Mutating a minibinder against a bacterial thioredoxin domain-containing protein

The target was a thioredoxin domain-containing protein from bacteria.

Target sequence: MAVIVTNDQTFKQLISENEKVVVKYYADWCGACKMFAPKYRRVSDEEQYKDIVFLDVNAEENPDARHAAGVDNLPFLAIFKNGQLIEGSASGKEEYLRKLLEKLQQA

Starting binder sequence: DKKLSSIKKQLYRFLESVIKKNNLESMKEYIEELKKVSSIKEILKLIKKIIKELKNSPNADSEDIKFRISFAEDLYKELKKQ

The predicted pose of the binder on its target:
């Protein structure tokens, strides 16, 4: 499975156990989030990113995971390396997602 | 039209969520107002009312209300550009 649905009970373990993690935050009432979801899924299936764990987090239902990245609007993307937040920002742009993934692979 | 209908559906879900999570029973009147909306201009006016009410709520300083205000402000800005 390329995208892992995550909650506050499993978030910290997934971040700490995996070297390279990207997280997408959404809410069910967020229209831009719905438009971005298929782009995120497609990118997660690309061979060049097979070493990156792609997480999906409902920001409304998972305040601890939301707080970990400083989520201030939606959709929001964040990258974690070896358990540490590297960068995150509110964006639903595929270009920004790819920039984050490149940074995660270079760092 | 399809754009208006989609926006009304999203605002309805947004309002239901904020009312339920924050016990803002008085905001149910905005759900009733939303049902009667027939234009983007009316949506923009309603969003401004919602933002003002959230800023004046007893929980206005909470992270949850601030998060919802930020979302509503961005939605207003995006719709006004169109």
């Amino acid at each position: 499975m390329a995208v892992i649905v995550t909650n506050d009970q499993t978030f910290k373990q997934l971040i700490s156990e995996n070297e390279k993690v990207v997280v997408k935050y959404y809410a069910d009432w967020c229209g831009a989030c719905k438009m971005f979801a298929p782009k995120y899924r497609r990118v997660s299936d690309e061979e060049q990113y097979k070493d990156i764990v792609f997480l999906d987090v409902n920001a409304e239902e998972n305040p601890d995971a939301r707080h970990a990245a400083g989520v201030d609007n939606l959709p929001f993307l964040a990258i974690f390396k070896n358990g540490q937040l590297i960068e995150g920002s509110a964006s639903g742009k595929e270009e920004y997602l790819r920039k984050l993934l490149e940074k995660l692979q270079q760092a | 039209d399809k754009k208006l209908s989609s926006i009304k559906k999203q605002l309805y879900r947004f309002l239901e969520s904020v009312i339920k999570k924050n016990n803002l029973e008085s905001m149910k009147e905005y759900i009733e107002e939303l049902k009667k909306v027939s234009s983007i201009k009316e949506i923009l006016k309603l969003i401004k009312k919602i933002i003002k009410e959230l800023k004046n709520s007893p929980n206005a300083d909470s992270e949850d209300i601030k998060f919802r205000i930020s979302f509503a402000e961005d939605l207003y800005k995006e719709l006004k550009k169109q």

All structures and effects on binding described here were inferred by computation, and none was observed experimentally.

Trial 1 made Ser70Lys and Phe71Tyr in the binder's fourth helix. Neither original residue had dependable contacts, because the starting design could not be placed reliably on the target. Predicted binding was essentially unchanged. The variant's position was also uncertain, and the starting design remained the baseline.

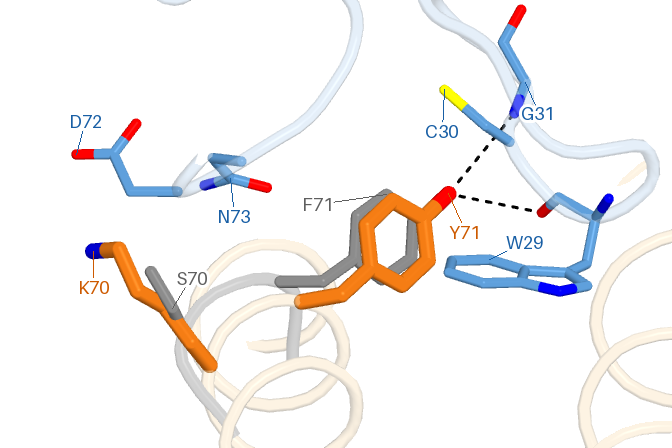
Binder mutations Ser70Lys and Phe71Tyr near target Trp29, Cys30, Asp72 and Asn73, with old side chains gray, new ones orange and target residues blue. Dashes in these pictures mark polar contacts in a single prediction; a bond that most other predictions lack is treated as absent in the text.

Trial 2 paired Arg68Lys with Asp74Asn in the same helix, again with no reliable contacts beforehand. Predicted binding improved greatly, and this design became the baseline. The binder now had a defined position, with its Lys68 lying against target Trp29 and forming a salt bridge with target Glu60. Binder Asn74 touched target Asn73 and hydrogen-bonded to the backbone of target Asp72. Removing a negative charge near that aspartate may have helped, but this trial could not separate the mutations.

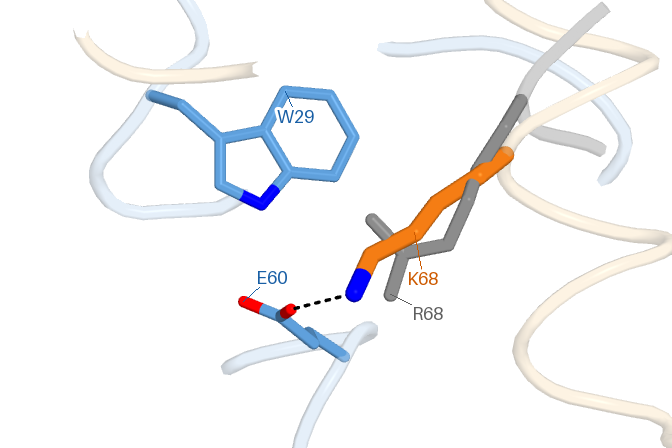
Binder Arg68Lys beside target Trp29 and Glu60.

Trial 3 tested Phe71Leu, replacing a binder ring that rested on the target's loop residues Trp29 and Leu74. The mutation reduced predicted binding and was dropped. Leucine kept those partners and added target Asn73, but binder Phe67 lost Trp29 amid other shifts. A branched side chain probably suited the tryptophan less well than a flat ring.

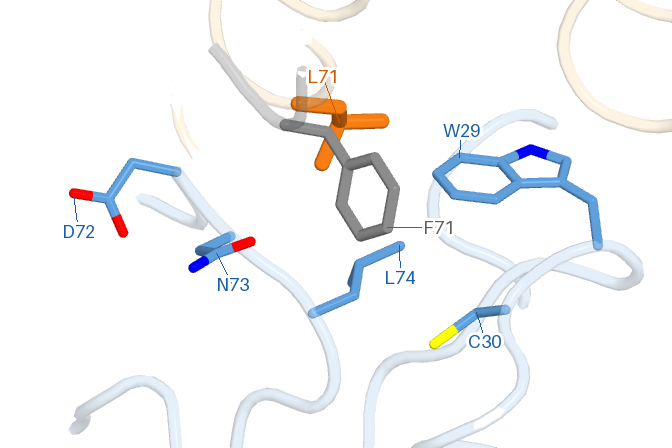
Binder Phe71Leu among target Trp29, Asn73 and Leu74.

Trial 4 combined Phe14Tyr, in the binder's first helix, with Asn74Ile. The phenylalanine had touched target Trp29, and the asparagine target Asp72 and Asn73. Predicted binding fell, so neither was kept. Binder Tyr14 still met Trp29, while binder Ile74 retained Asn73 but lost the backbone hydrogen bond. Isoleucine's nonpolar side chain may have been a poor match there, although the added hydroxyl at position 14 could also have been responsible.

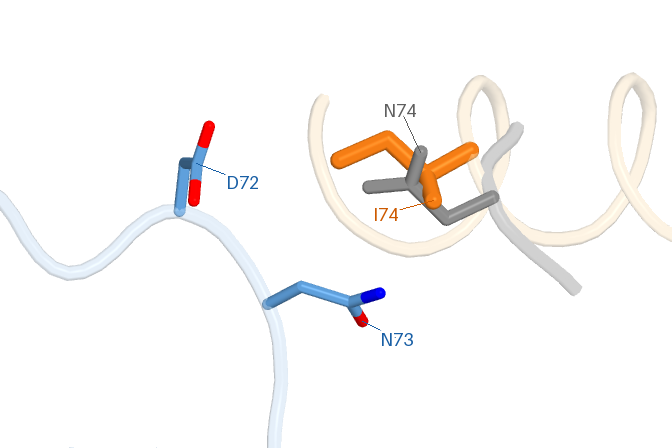
Binder Asn74Ile next to target Asp72 and Asn73.

Trial 5 introduced Gln10Ile in the first helix, where the binder's glutamine hydrogen-bonded to the backbone of target Gly31. Predicted binding dropped sharply, and the baseline stood. The variant could no longer be positioned with confidence. Glycine leaves its backbone accessible to a polar partner, and isoleucine's side chain cannot hydrogen-bond, so an important anchor had probably been removed.

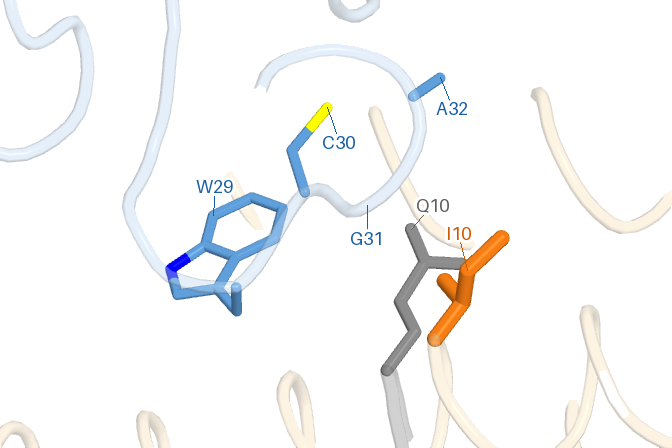
Binder Gln10Ile near target Trp29, Cys30, Gly31 and Ala32.

Trial 6 made Asn74Ser alone, altering the binder residue that touched target Asn73 and bonded to the backbone of target Asp72. Predicted binding stayed about level, and asparagine was retained. Serine hydrogen-bonded to Asn73 instead, while binder Glu63 lost its hydrogen bonds to target Arg66 and His67. Position 74 apparently accepted either neutral polar residue without needing that particular backbone bond.

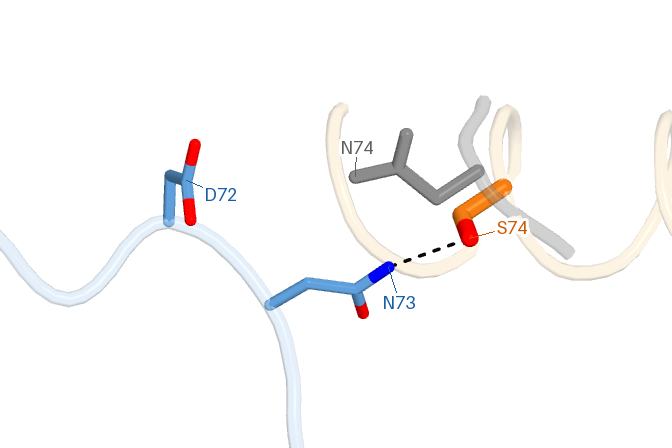
Binder Asn74Ser beside target Asp72 and Asn73.

Trial 7 put Phe71Met into the binder, at the ring contacting target Trp29 and Leu74. The result was reduced predicted binding, and phenylalanine stayed. Methionine reached target Asp72 and Asn73 as well, but binder Phe67 and Lys68 both lost Trp29. As with leucine, giving up the ring seemed to loosen neighboring packing, which the extra contacts did not repay.

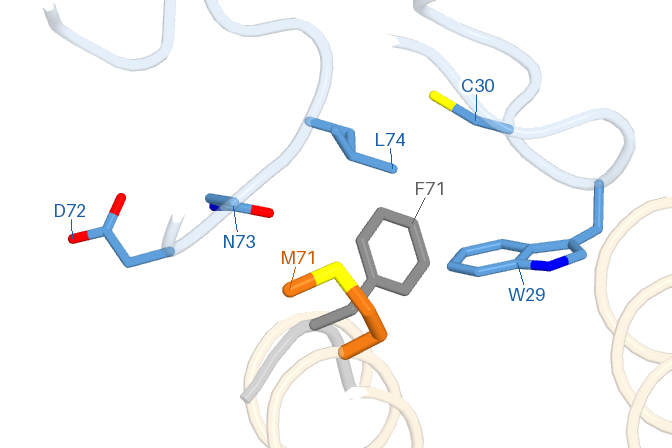
Binder Phe71Met among target Trp29, Asp72, Asn73 and Leu74.

Trial 8 tested Lys21Ala in the first helix, where the binder's lysine only grazed target Glu60 and Glu61. Predicted binding declined, and the mutation was discarded. Alanine made no lasting contact, binder Lys68 lost target Trp29, and binder Glu63 lost a backbone hydrogen bond with target Arg66. Charges attract without close packing, so the lysine had probably helped hold the binder against this acidic loop.

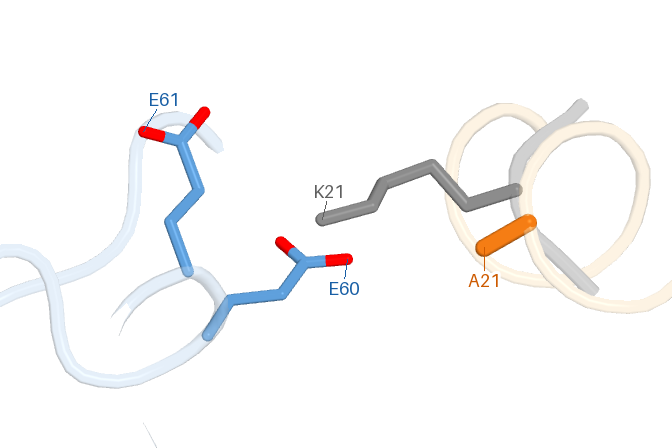
Binder Lys21Ala opposite target Glu60 and Glu61.

Trial 9 joined Lys9Glu with Lys21Arg. Binder Lys9 had no persistent partner, and binder Lys21 lightly touched target Glu60 and Glu61. There was no appreciable change in predicted binding, and the baseline was kept. Binder Glu9 remained out of contact, while binder Arg21 formed a salt bridge and a backbone hydrogen bond with Glu60. Either positive residue seemed adequate at position 21, though the mutations might have offset each other.

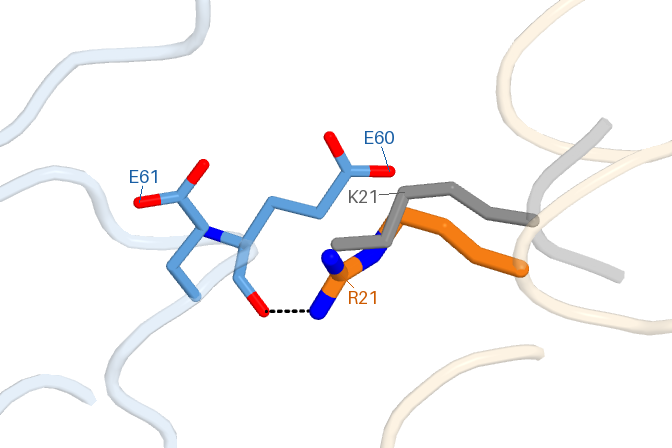
Binder Lys21Arg facing target Glu60 and Glu61.

Trial 10 made Phe71Tyr alone, at the binder ring lying against target Trp29 and Leu74. Predicted binding improved, and the mutation entered the baseline. Tyrosine kept both partners and reached target Cys30, while binder Gln10 gained packing against target Gly31. It probably helped by extending the ring that leucine and methionine lacked. The same mutation had shown no benefit in trial 1, but there it accompanied Ser70Lys in a binder with no settled position.

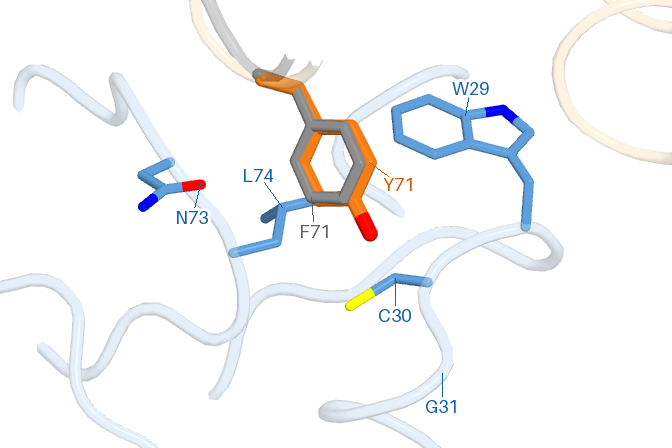
Binder Phe71Tyr with target Trp29, Cys30, Gly31 and Leu74.

Trial 11 tested Gln10Arg, replacing the binder glutamine that nestled against target Gly31 and bonded to its backbone. A large reduction in predicted binding followed, and glutamine was retained. Arginine lost Gly31 and merely brushed target Trp29. Binder Ser17 gained contact with that tryptophan, while binder Tyr71 lost target Leu74. Since arginine can donate hydrogen bonds, the site likely also depended on glutamine's size and neutrality.

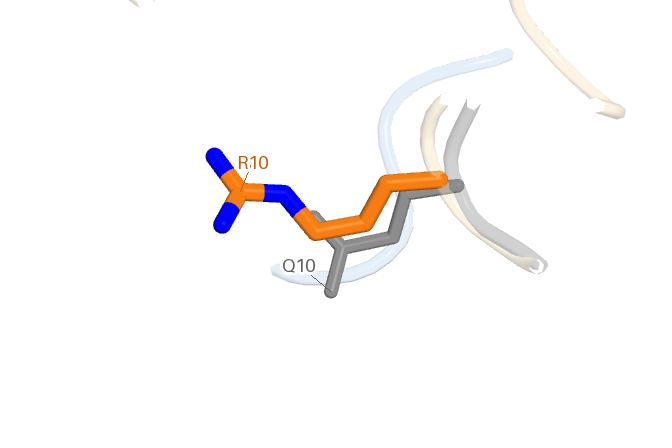
Binder Gln10Arg, with the old binder laid onto the new pose and no target residue close enough to draw.

Trial 12 introduced Phe14Glu at the first-helix ring touching target Trp29. Predicted binding was greatly reduced, leaving the baseline in place. No dependable arrangement of the complex emerged. A charged carboxylate was probably a poor substitute for a broad nonpolar surface against tryptophan.

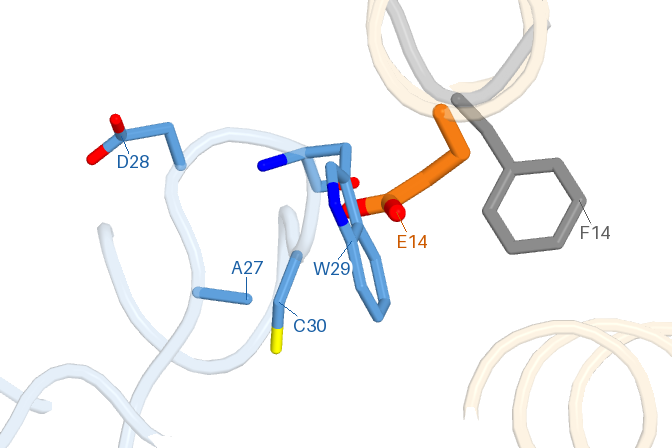
Binder Phe14Glu, with the variant laid onto the earlier design's pose near target Asp28, Trp29 and Cys30.

Trial 13 made Lys68Arg, restoring the binder's original residue where lysine contacted target Trp29 and paired with target Glu60. This lowered predicted binding substantially and was not kept. Arginine preserved the salt bridge but lost Trp29, while binder Gln10 lost target Gly31 and binder Phe67 lost target Ala59. Positive charge alone seemed insufficient, perhaps because the broader guanidinium group fitted poorly. This isolated reversal suggested that Lys68 had contributed to the gain in trial 2.

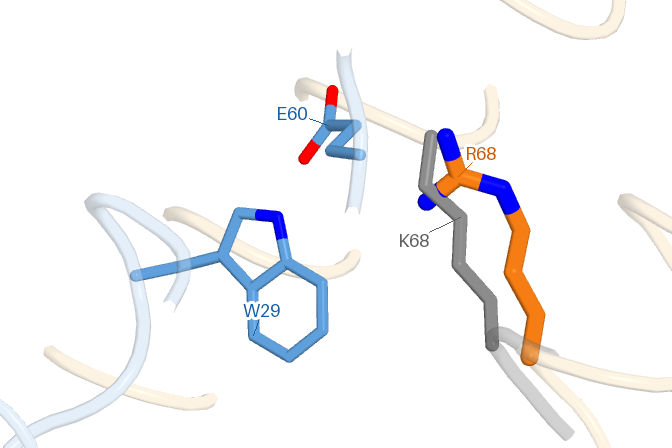
Binder Lys68Arg beside target Trp29 and Glu60.

Trial 14 tested Arg13Lys in the first helix, where the binder's arginine leaned on target Trp29 near the like-charged target Lys34. Predicted binding rose, making this the new baseline. Lysine had the same packing partner and the same unfavorable charge nearby, so the contacts did not explain the gain.

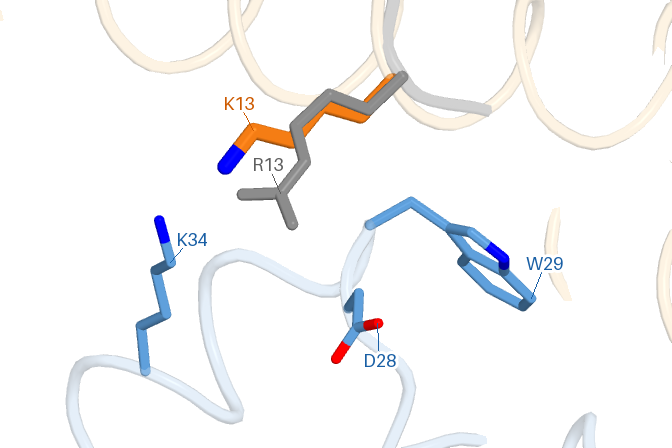
Binder Arg13Lys near target Asp28, Trp29 and Lys34.

Trial 15 combined Glu63Asp and Lys68Ile in the fourth helix. Binder Glu63 had rested against target His67, and binder Lys68 had engaged target Trp29 and Glu60. Predicted binding fell steeply, and the pair was rejected. Binder Asp63 formed a salt bridge with target Arg66 and a hydrogen bond with His67. Binder Ile68, however, had no stable contact, and binder Phe67 lost Trp29. Losing the lysine's charge and reach was the likelier cause, though it was not isolated.

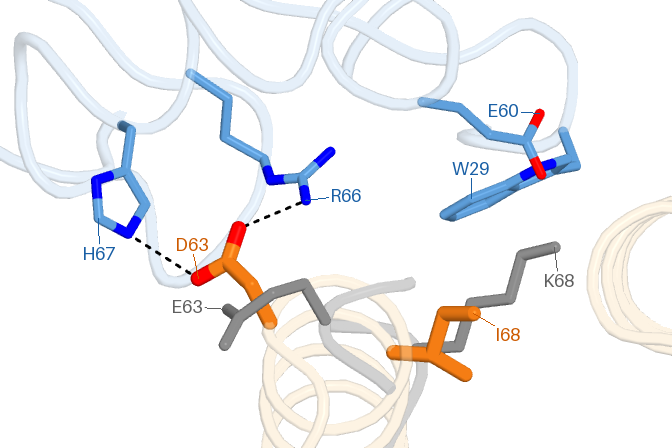
Binder Glu63Asp and Lys68Ile with target Trp29, Glu60, Arg66 and His67.

Trial 16 paired Ser57Ala with Glu63Asp. Binder Ser57 sat in a loop without a regular target partner, while binder Glu63 touched target His67. The pair improved predicted binding, and both joined the baseline. Binder Ala57 stayed off the interface, binder Asp63 again bonded to target Arg66 and His67, and binder Phe67 gained target Asp72. The shorter acid plausibly met this target helix better, although an indirect contribution from the alanine could not be excluded.

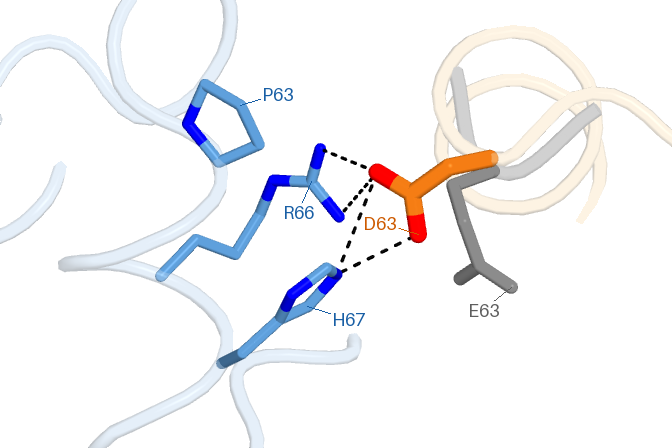
Binder Glu63Asp near target Pro63, Arg66 and His67.

Trial 17 made Ile43Ala in the binder's third helix, at a residue with no sustained target contact. Predicted binding was effectively unchanged, and isoleucine stayed. Alanine likewise had no partner, consistent with a position outside the interface.

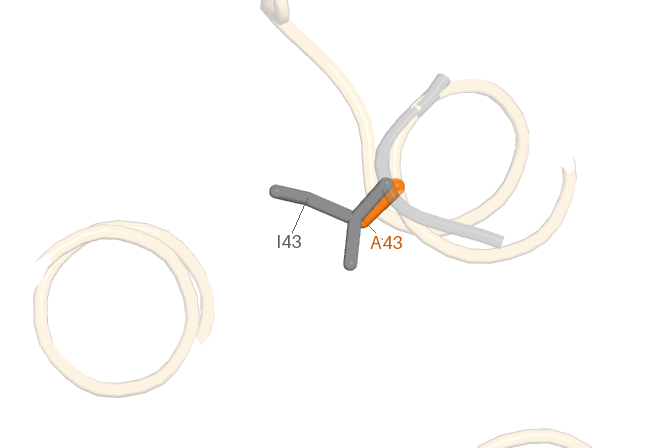
Binder Ile43Ala, with no target residue close enough to draw.

Trial 18 introduced Phe14Lys, replacing the binder ring that lay against target Trp29. Predicted binding suffered a large reduction, and the mutation was dropped. As with glutamate, the binder could not be placed reliably. Similar results with opposite charges suggested that losing the nonpolar ring mattered more than the sign of the charge.

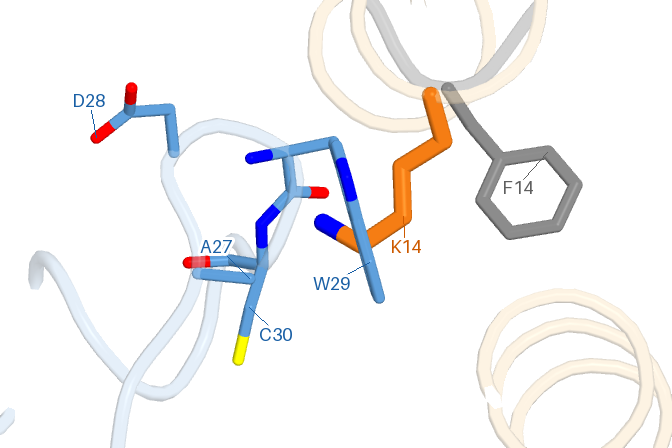
Binder Phe14Lys, with the variant laid onto the earlier design's pose near target Asp28, Trp29 and Cys30.

The best design overall came from trial 16 and carried Arg13Lys, Ser57Ala, Glu63Asp, Arg68Lys, Phe71Tyr and Asp74Asn. Its interface was modelled confidently, and its predicted binding was greatly improved over the start.

Final binder sequence: DKKLSSIKKQLYKFLESVIKKNNLESMKEYIEELKKVSSIKEILKLIKKIIKELKNAPNADSDDIKFKISYAENLYKELKKQ

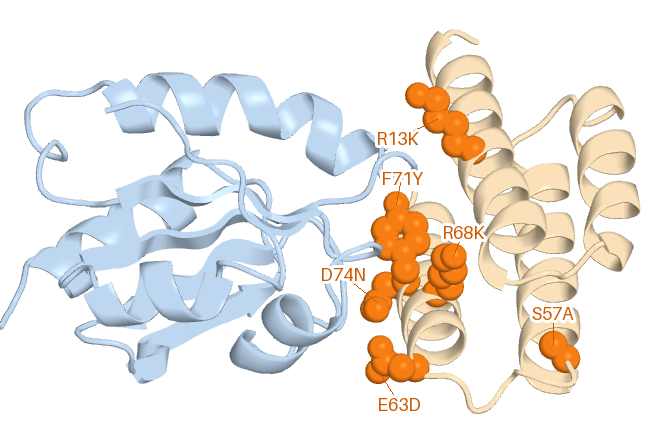
The whole final complex, with the target pale blue, the binder pale orange and side chains that differ from the start as orange spheres.

Overall, the predictions favored surrounding target Trp29 with the binder's first and fourth helices, using Lys13, Phe14, Phe67, Lys68 and Tyr71. They preferred aromatic residues at binder positions 14 and 71, with phenylalanine at the former and tyrosine at the latter, and lysine over arginine at 13 and 68. Binder Phe67, never mutated, also reached across target Ala59, Arg66, Val71, Asp72 and Leu74.

Around that center, the predictions favored binder Gln10 against the backbone of target Gly31, and positive charge at binder positions 21 and 68 toward the target's Glu60 and Glu61 loop. The favored design also set binder Asp63 against target Arg66 and His67, and a neutral polar residue at binder position 74 beside target Asn73. The changes to avoid, according to the predictions, were a charge at binder position 14, isoleucine or arginine at 10, leucine or methionine at 71, alanine at 21, and arginine or probably isoleucine at 68.